# Shaping an antibody against a DUF2922 protein

Our target is a DUF2922 domain-containing protein from Periweissella. The site brings together hydrophobic side chains from a helix and neighbouring strands, and a loop that runs on into polar and charged residues.

Here is the target, possibly one domain of the full protein: MLVKKLLLQFKNEKNTINTLVLKDVLEPIDPAKVQAAMNVIAQSNIFVDKNGKKKYVTPLAAKVVNTEDNSVFDLRQK

And here is our starting antibody Fv: VH: EVQLQESGPSLVKPSQTLSLTCSVTGDSIGKSVNNWIRKFPGNKLEYMGYIAVINLDYYNPSLKSRISITRDTSKNQYYLQLNSVTTEDTATYYCARQEPDRLLKYWGQGTTLTVSS VL: DVLMTQTPLSLPVSLGDQASISCRSSQSLVGSDGNRYREWYLQKPGQSPKLLIYKLSNRASGVPDRFSGSGSGTDFTLKISRVEAEDLGVYYCFQFLSSPFTFGAGTKLELK

The two are predicted to dock like this:
Amino acid sequence: MLVKKLLLQFKNEKNTINTLVLKDVLEPIDPAKVQAAMNVIAQSNIFVDKNGKKKYVTPLAAKVVNTEDNSVFDLRQK
Amino acid sequence: EVQLQESGPSLVKPSQTLSLTCSVTGDSIGKSVNNWIRKFPGNKLEYMGYIAVINLDYYNPSLKSRISITRDTSKNQYYLQLNSVTTEDTATYYCARQEPDRLLKYWGQGTTLTVSS
Amino acid sequence: DVLMTQTPLSLPVSLGDQASISCRSSQSLVGSDGNRYREWYLQKPGQSPKLLIYKLSNRASGVPDRFSGSGSGTDFTLKISRVEAEDLGVYYCFQFLSSPFTFGAGTKLELK
């Protein structure tokens, strides 16, 4: 099954949610590998914003999102 | 022990794309934070960016439109690509590996790149 | 961006002198965990940079105890109690707390 985007949700140091978006994800998603990667990210201290707050502190969820654009009209030609 | 080695061209013409490789031995890059840093003539250091687990990347905003950092965990290598170079990109380029405490503990020897007509 | 202002830019010394290099950041570099993520690197001629001090005052492995780090949230100092010939080179402060990560301009420690 093809997967378009994988969203990894974390609680950040500001106690709100940061979402890490992986585009063009293919192949079946292995939940154990995803959680292992999120744990590695959460244990690292390098992922900070411009104010020095950690962006990925507590793993919360991982979900697949597929997005479609259905054109209503396009005025660039005819 | 972990060792890093930069490789790539020593001379590139303006407007071309610079491509460098960091080869790592002694440990996997799969779970590490893998960094690029450069030193300009005059000894100024600039942190360029990293690539980490699940290809999580970061680029210094000063370079964002021109820089790409990628990796190949099967070859234990990561790569720097810098587009549209100018003479201001003349520098010594280093790869460096992050330890968990935000330490740039392991550095490559550096590779000097000159951008000249 | 965090500006790292290093002083002096050039520090001529005689062997055996004490040396002091200062770094001031444009904002506090104390992490939410209380840690002070400030580092000092030395680049000797012909070599890659080497970590000397991390988390403000911790010496990296193999660094002699004549090197010490200290400071506050915005001001920090590297001291060398007795300069030896192997200490010559360019010293950089570095902040790794707030993105983008930034270095000071460097201090060249050189013989008079």

Numbering is sequential along each chain. At the outset, heavy Val53, Ile54 and Leu56 in CDR-H2 cover a patch including target Leu20, Leu22 and Ile41. Both antibody chains meet target Ile46, and light Asp33 forms a salt bridge with target Lys54.

All the structures and binding effects we will see are computed, not measured. Each variant is made from the best design so far, and only improvements carry forward.

## 1. Heavy I54L

With heavy I54L, predicted affinity rises. Isoleucine lies against target Leu22 and Ile41; leucine keeps both and also reaches Ala37 on the helix. Moving the branch point away from the backbone probably suits the shape of this patch. We keep the mutation.

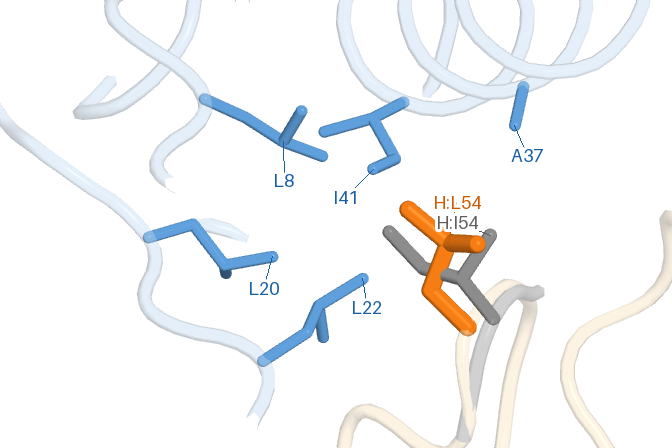
Heavy I54L, with the old side chain in gray, the new in orange, and target Leu8, Leu20, Leu22, Ala37 and Ile41 in blue. Throughout, dashed lines are the polar contacts of just the one model drawn; the discussion ignores those that don't recur across predictions.

## 2. Heavy L54D/L56G

Heavy L54D/L56G is predicted to bind far worse. Between them, the leucines cover target Leu20, Leu22, Ala37, Ile41 and Phe47. The variant cannot be placed reliably, so we can only infer the cause: aspartate brings charge to an oily surface, and glycine removes a side chain altogether.

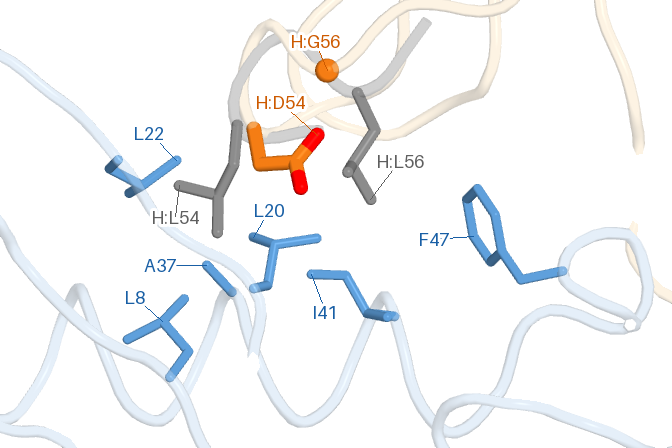
Heavy L54D/L56G laid onto the earlier design's pose, near target Leu20, Leu22, Ala37, Ile41 and Phe47.

## 3. Heavy V33P

Heavy V33P is predicted to be neutral. In CDR-H1, proline keeps valine's contact with target Ile46 and adds Ser44. Elsewhere, light Asp33 gains a salt bridge to target Lys53, while heavy Lys31 leaves target Val40 and light Arg36 leaves target Asn45. These changes may cancel, and valine stays.

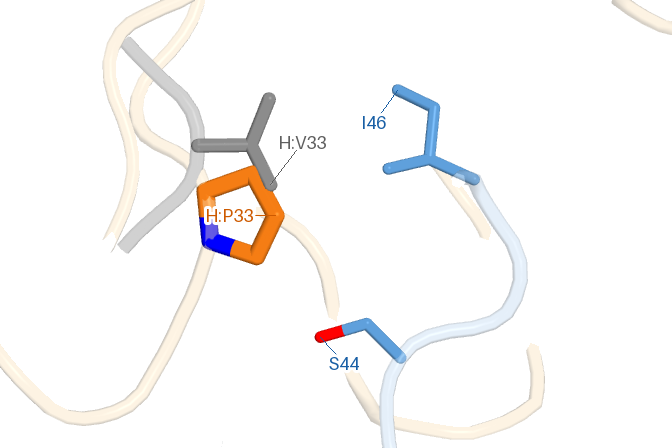
Heavy V33P beside target Ser44 and Ile46.

## 4. Heavy L56E

Predicted affinity falls sharply with heavy L56E. Leucine nestles among target Leu20, Ile41 and Phe47, whereas the glutamate variant has no dependable binding geometry. Burying a carboxylate there would presumably strip away its water and offer no polar partner in return.

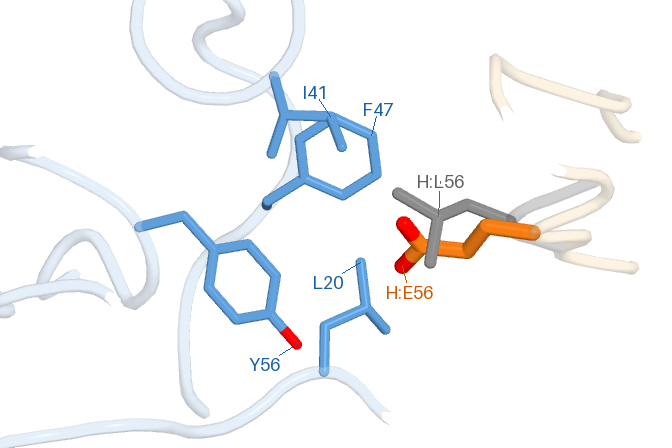
Heavy L56E with target Leu20, Ile41, Phe47 and Tyr56.

## 5. Heavy L56A

For heavy L56A, predicted affinity is much lower. Again the bound arrangement is uncertain. But notice that alanine adds no charge, so simply losing leucine's reach toward target Leu20, Ile41 and Phe47 seems enough to do the damage.

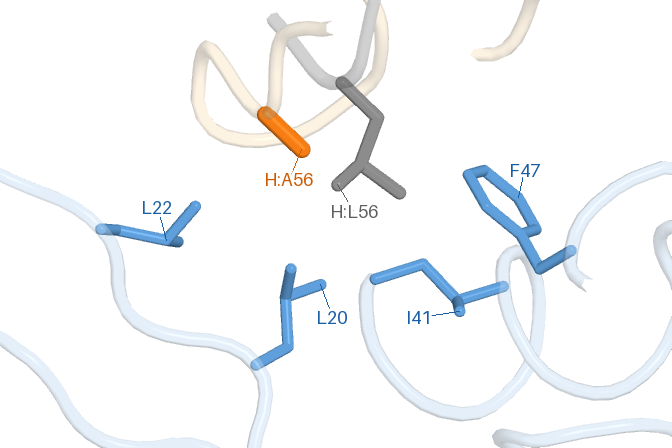
Heavy L56A with target Leu20, Leu22, Ile41 and Phe47.

## 6. Light V30P/S99R

Light V30P/S99R is predicted to bind better. Neither original residue engages the target consistently. Now proline in CDR-L1 rests against target Asn51, and arginine in CDR-L3 grazes target Ile46. Light Asp33 gains contact with target Gly52 and a salt bridge to Lys53, although some contacts with target Val40 and Asn45 disappear, including heavy Asp101's hydrogen bond.

Proline may steady its loop, but we cannot divide the credit between the mutations. Both join the best design so far.

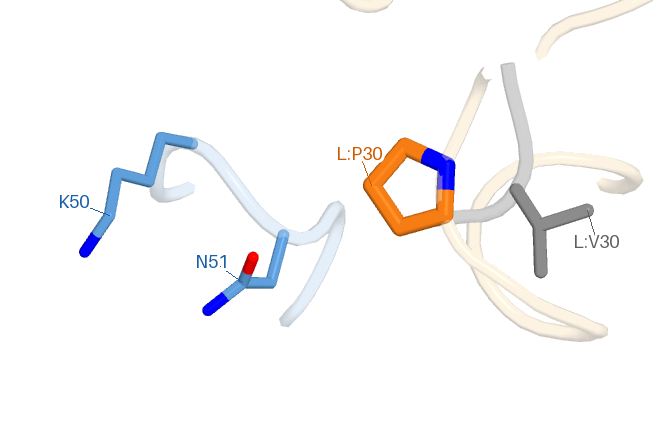
Light V30P near target Lys50 and Asn51, with the old binder laid onto the new pose.

## 7. Heavy G30A/L54I

Heavy G30A/L54I is predicted to be deleterious. Heavy position 30, in CDR-H1, only brushes target Val40 with either residue. Returning to isoleucine at heavy 54 preserves the contact with target Leu22 but gives up Ala37. Our first variant makes that reversal the likely cause, though alanine may contribute.

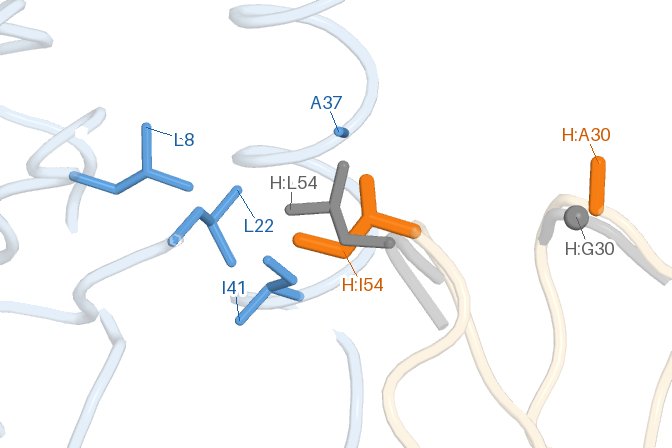
Heavy G30A/L54I with target Leu8, Leu22, Ala37 and Ile41.

## 8. Heavy V33A/R102K

With heavy V33A/R102K, predicted affinity falls. Alanine scarcely reaches target Ile46, where valine sits snugly, and heavy Leu103 and light Phe101 lose their hold on it too. Heavy Leu56 also slips off target Ile41. In CDR-H3, lysine skims target Asn45 just as arginine does. Looser hydrophobic packing plausibly outweighs a new hydrogen bond from heavy Gln98 to target Ser44, but neither mutation is tested alone.

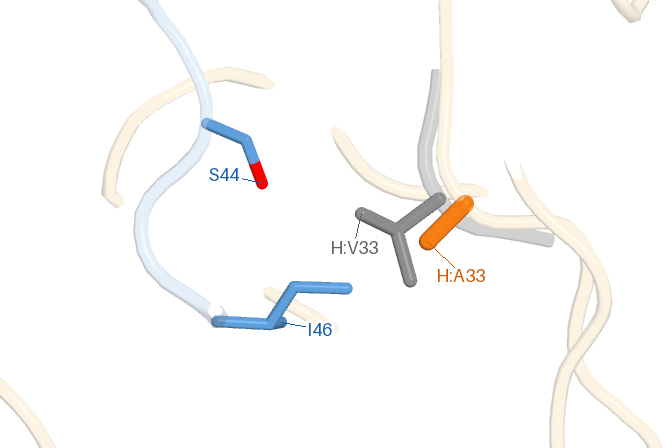
Heavy V33A beside target Ser44 and Ile46.

## 9. Heavy L56M/light F101P

Predicted affinity is lower for heavy L56M/light F101P. Methionine meets the same target residues as leucine: Leu20, Ile41 and Phe47. Proline in CDR-L3, however, gives up phenylalanine's contact with target Ile46. Heavy Tyr50 and Gln98 pick up target Phe47 and Ser44, respectively, apparently without compensating. The missing aromatic ring is a reasonable suspect, although methionine's flexibility could also cost something.

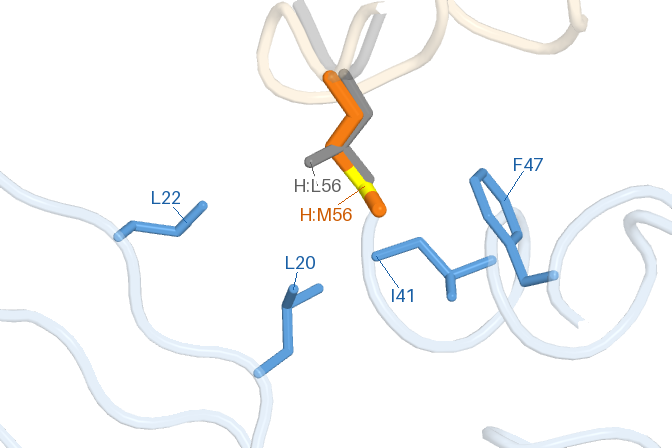
Heavy L56M with target Leu20, Leu22, Ile41 and Phe47.

## 10. Heavy D101N

Heavy D101N leaves predicted affinity about the same. This CDR-H3 aspartate makes only glancing contact with target Asn45, and asparagine is similarly loose against target Asn45 and Lys54. The negative charge seems to matter little, and aspartate stays.

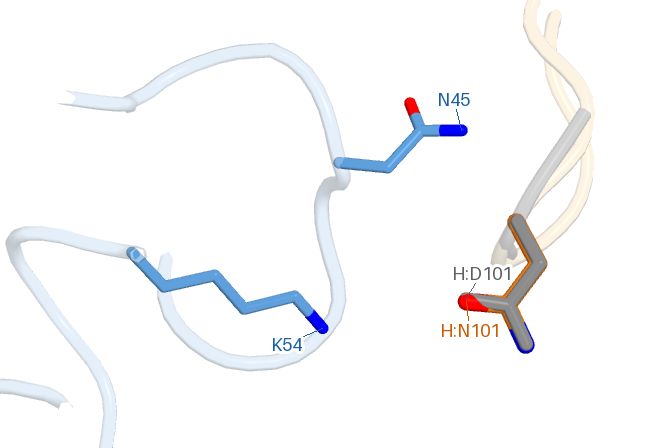
Heavy D101N near target Asn45 and Lys54.

## 11. Heavy L56I/light P30I

Heavy L56I/light P30I is predicted to bind worse. The heavy isoleucine retains target Phe47 but loses Leu20 and Ile41, so side chains of equal size need not fit alike. The light isoleucine loosens proline's contact with target Asn51, and light Asp33 ends up near target Glu13, another negative charge. Either mutation, or both, could be responsible.

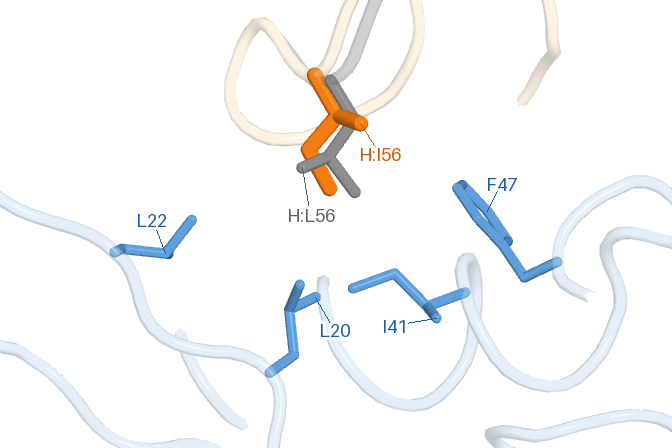
Heavy L56I with target Leu20, Leu22, Ile41 and Phe47.

## 12. Heavy V33I

For heavy V33I, predicted affinity holds steady. Valine contacts target Ile46, and the longer isoleucine extends to Ser44 and Phe47 as well. The contacts do not explain why this brings no gain. We stay with valine.

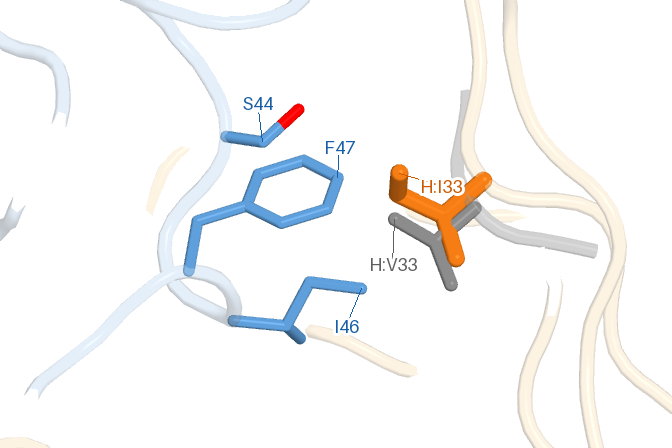
Heavy V33I beside target Ser44, Ile46 and Phe47.

## 13. Heavy A52L

Heavy A52L is predicted to be beneficial. Alanine in CDR-H2 hardly reaches target Phe47, while leucine settles against it and heavy Leu56 relinquishes that contact. Heavy Asp101 regains its hydrogen bond to target Asn45. On the other side of the ledger, light Phe96 loses target Asn45, and light Arg36 approaches the similarly charged target Lys54. Better coverage of the aromatic ring may tip the balance. This becomes the best design so far.

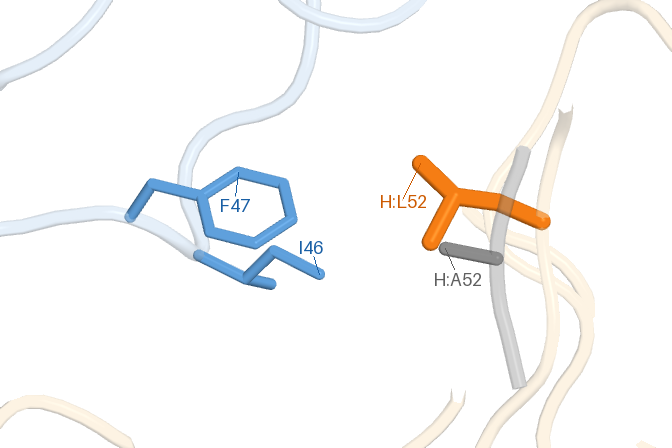
Heavy A52L beside target Ile46 and Phe47.

## 14. Heavy D101Y

Heavy D101Y is predicted to bind about equally well. Tyrosine trades aspartate's hydrogen bond to target Asn45 for packing against that residue, and light Arg36 no longer crowds target Lys54. It looks like an even exchange, so we retain aspartate.

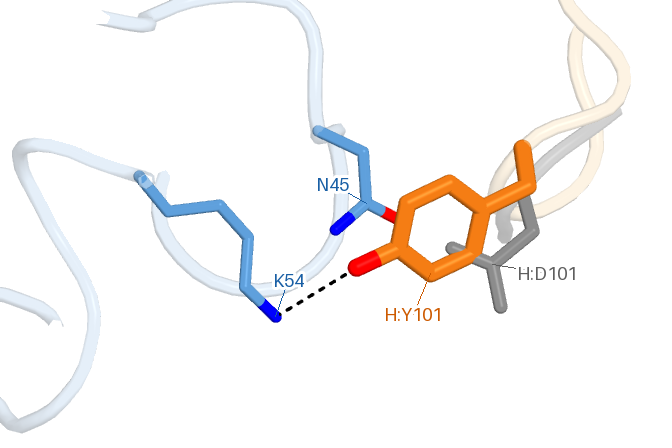
Heavy D101Y near target Asn45 and Lys54.

## 15. Heavy S32V

With heavy S32V, predicted affinity is essentially unchanged. Serine and valine both merely graze target Val40 from CDR-H1, so the added hydrophobic surface probably has little to cover. Serine remains.

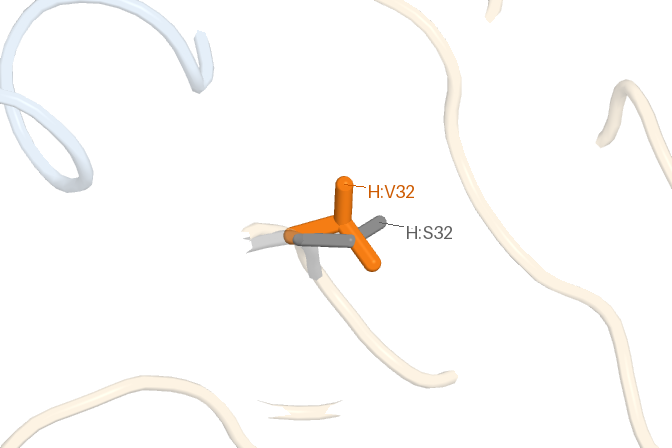
Heavy S32V, with no target residue near enough to be drawn.

## 16. Heavy K31S

Heavy K31S is predicted to be neutral. Although this lysine leans on target Val40 in the starting design, that contact is now marginal, and it stays so with serine. The long, charged side chain appears dispensable, but we gain nothing by replacing it.

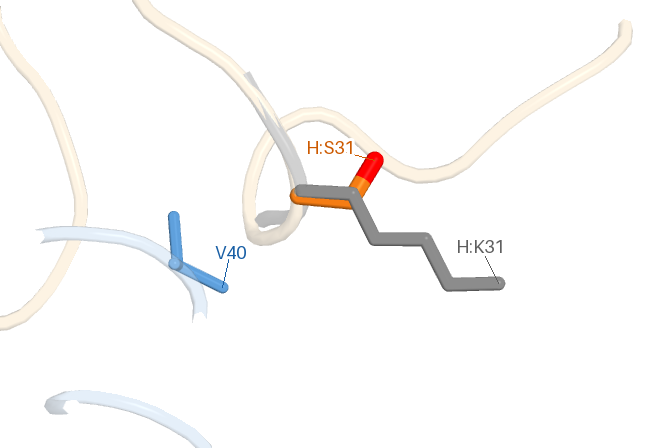
Heavy K31S near target Val40.

## 17. Light G34A

Predicted affinity stays level with light G34A. Both residues sit at the fringe of the interface in CDR-L1, just brushing target Asn51. There seems to be room for a methyl group but little for it to do, and glycine stays.

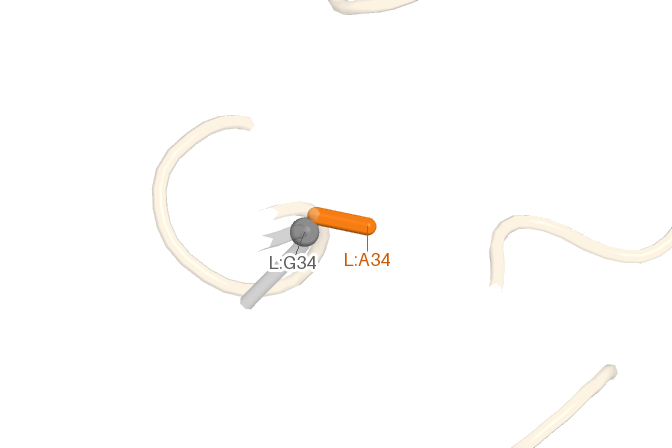
Light G34A, with no target residue close enough to be shown.

## What this target wants

Our best design overall is variant 13, carrying heavy A52L/I54L and light V30P/S99R. Its modelled interface is confident, and its predicted affinity is far higher than at the start.

Here is its sequence: VH: EVQLQESGPSLVKPSQTLSLTCSVTGDSIGKSVNNWIRKFPGNKLEYMGYILVLNLDYYNPSLKSRISITRDTSKNQYYLQLNSVTTEDTATYYCARQEPDRLLKYWGQGTTLTVSS VL: DVLMTQTPLSLPVSLGDQASISCRSSQSLPGSDGNRYREWYLQKPGQSPKLLIYKLSNRASGVPDRFSGSGSGTDFTLKISRVEAEDLGVYYCFQFLSRPFTFGAGTKLELK

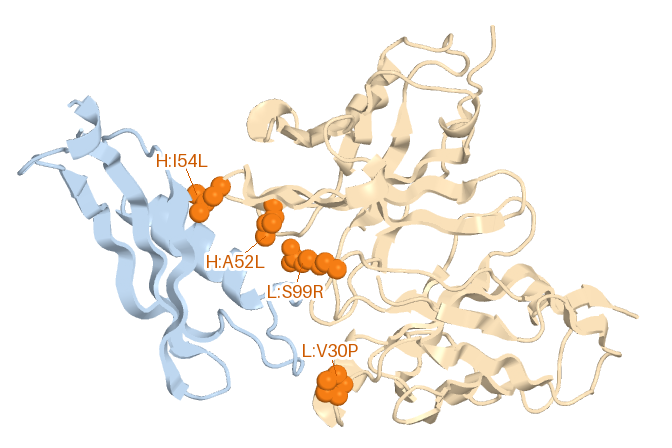
The whole final complex, with the target pale blue, the binder pale orange and side chains that differ from the start as orange spheres.

So what do the predictions favor? First, a closely fitted hydrophobic CDR-H2: heavy Leu52 on target Phe47, heavy Val53 on the helix, heavy Leu54 on target Leu22 and Ala37, and heavy Leu56 on target Leu20 and Ile41.

Second, they favor enclosing target Ile46. Heavy Tyr50 and Val33 cover its side chain, and in the final model light Arg99 hydrogen-bonds to its backbone. Heavy position 33 also tolerates proline or isoleucine.

Third, they favor a light chain that complements the polar loops, with light Pro30 against target Asn51, light Tyr37 hydrogen-bonded to the backbone of target Gly52, and salt bridges from light Asp33 and Arg36 to target Lys53 and Glu13, respectively. Heavy positions 31, 32 and 101 and light position 34 look permissive for the mutations tried.

Above all, the predictions argue against an acidic or very small residue at heavy 56, and they prefer leucine to isoleucine at heavy 54. More tentatively, since the evidence comes from paired mutations, they discourage charge at heavy 54, shrinking heavy Val33 to alanine, and removing the aromatic ring of light Phe101.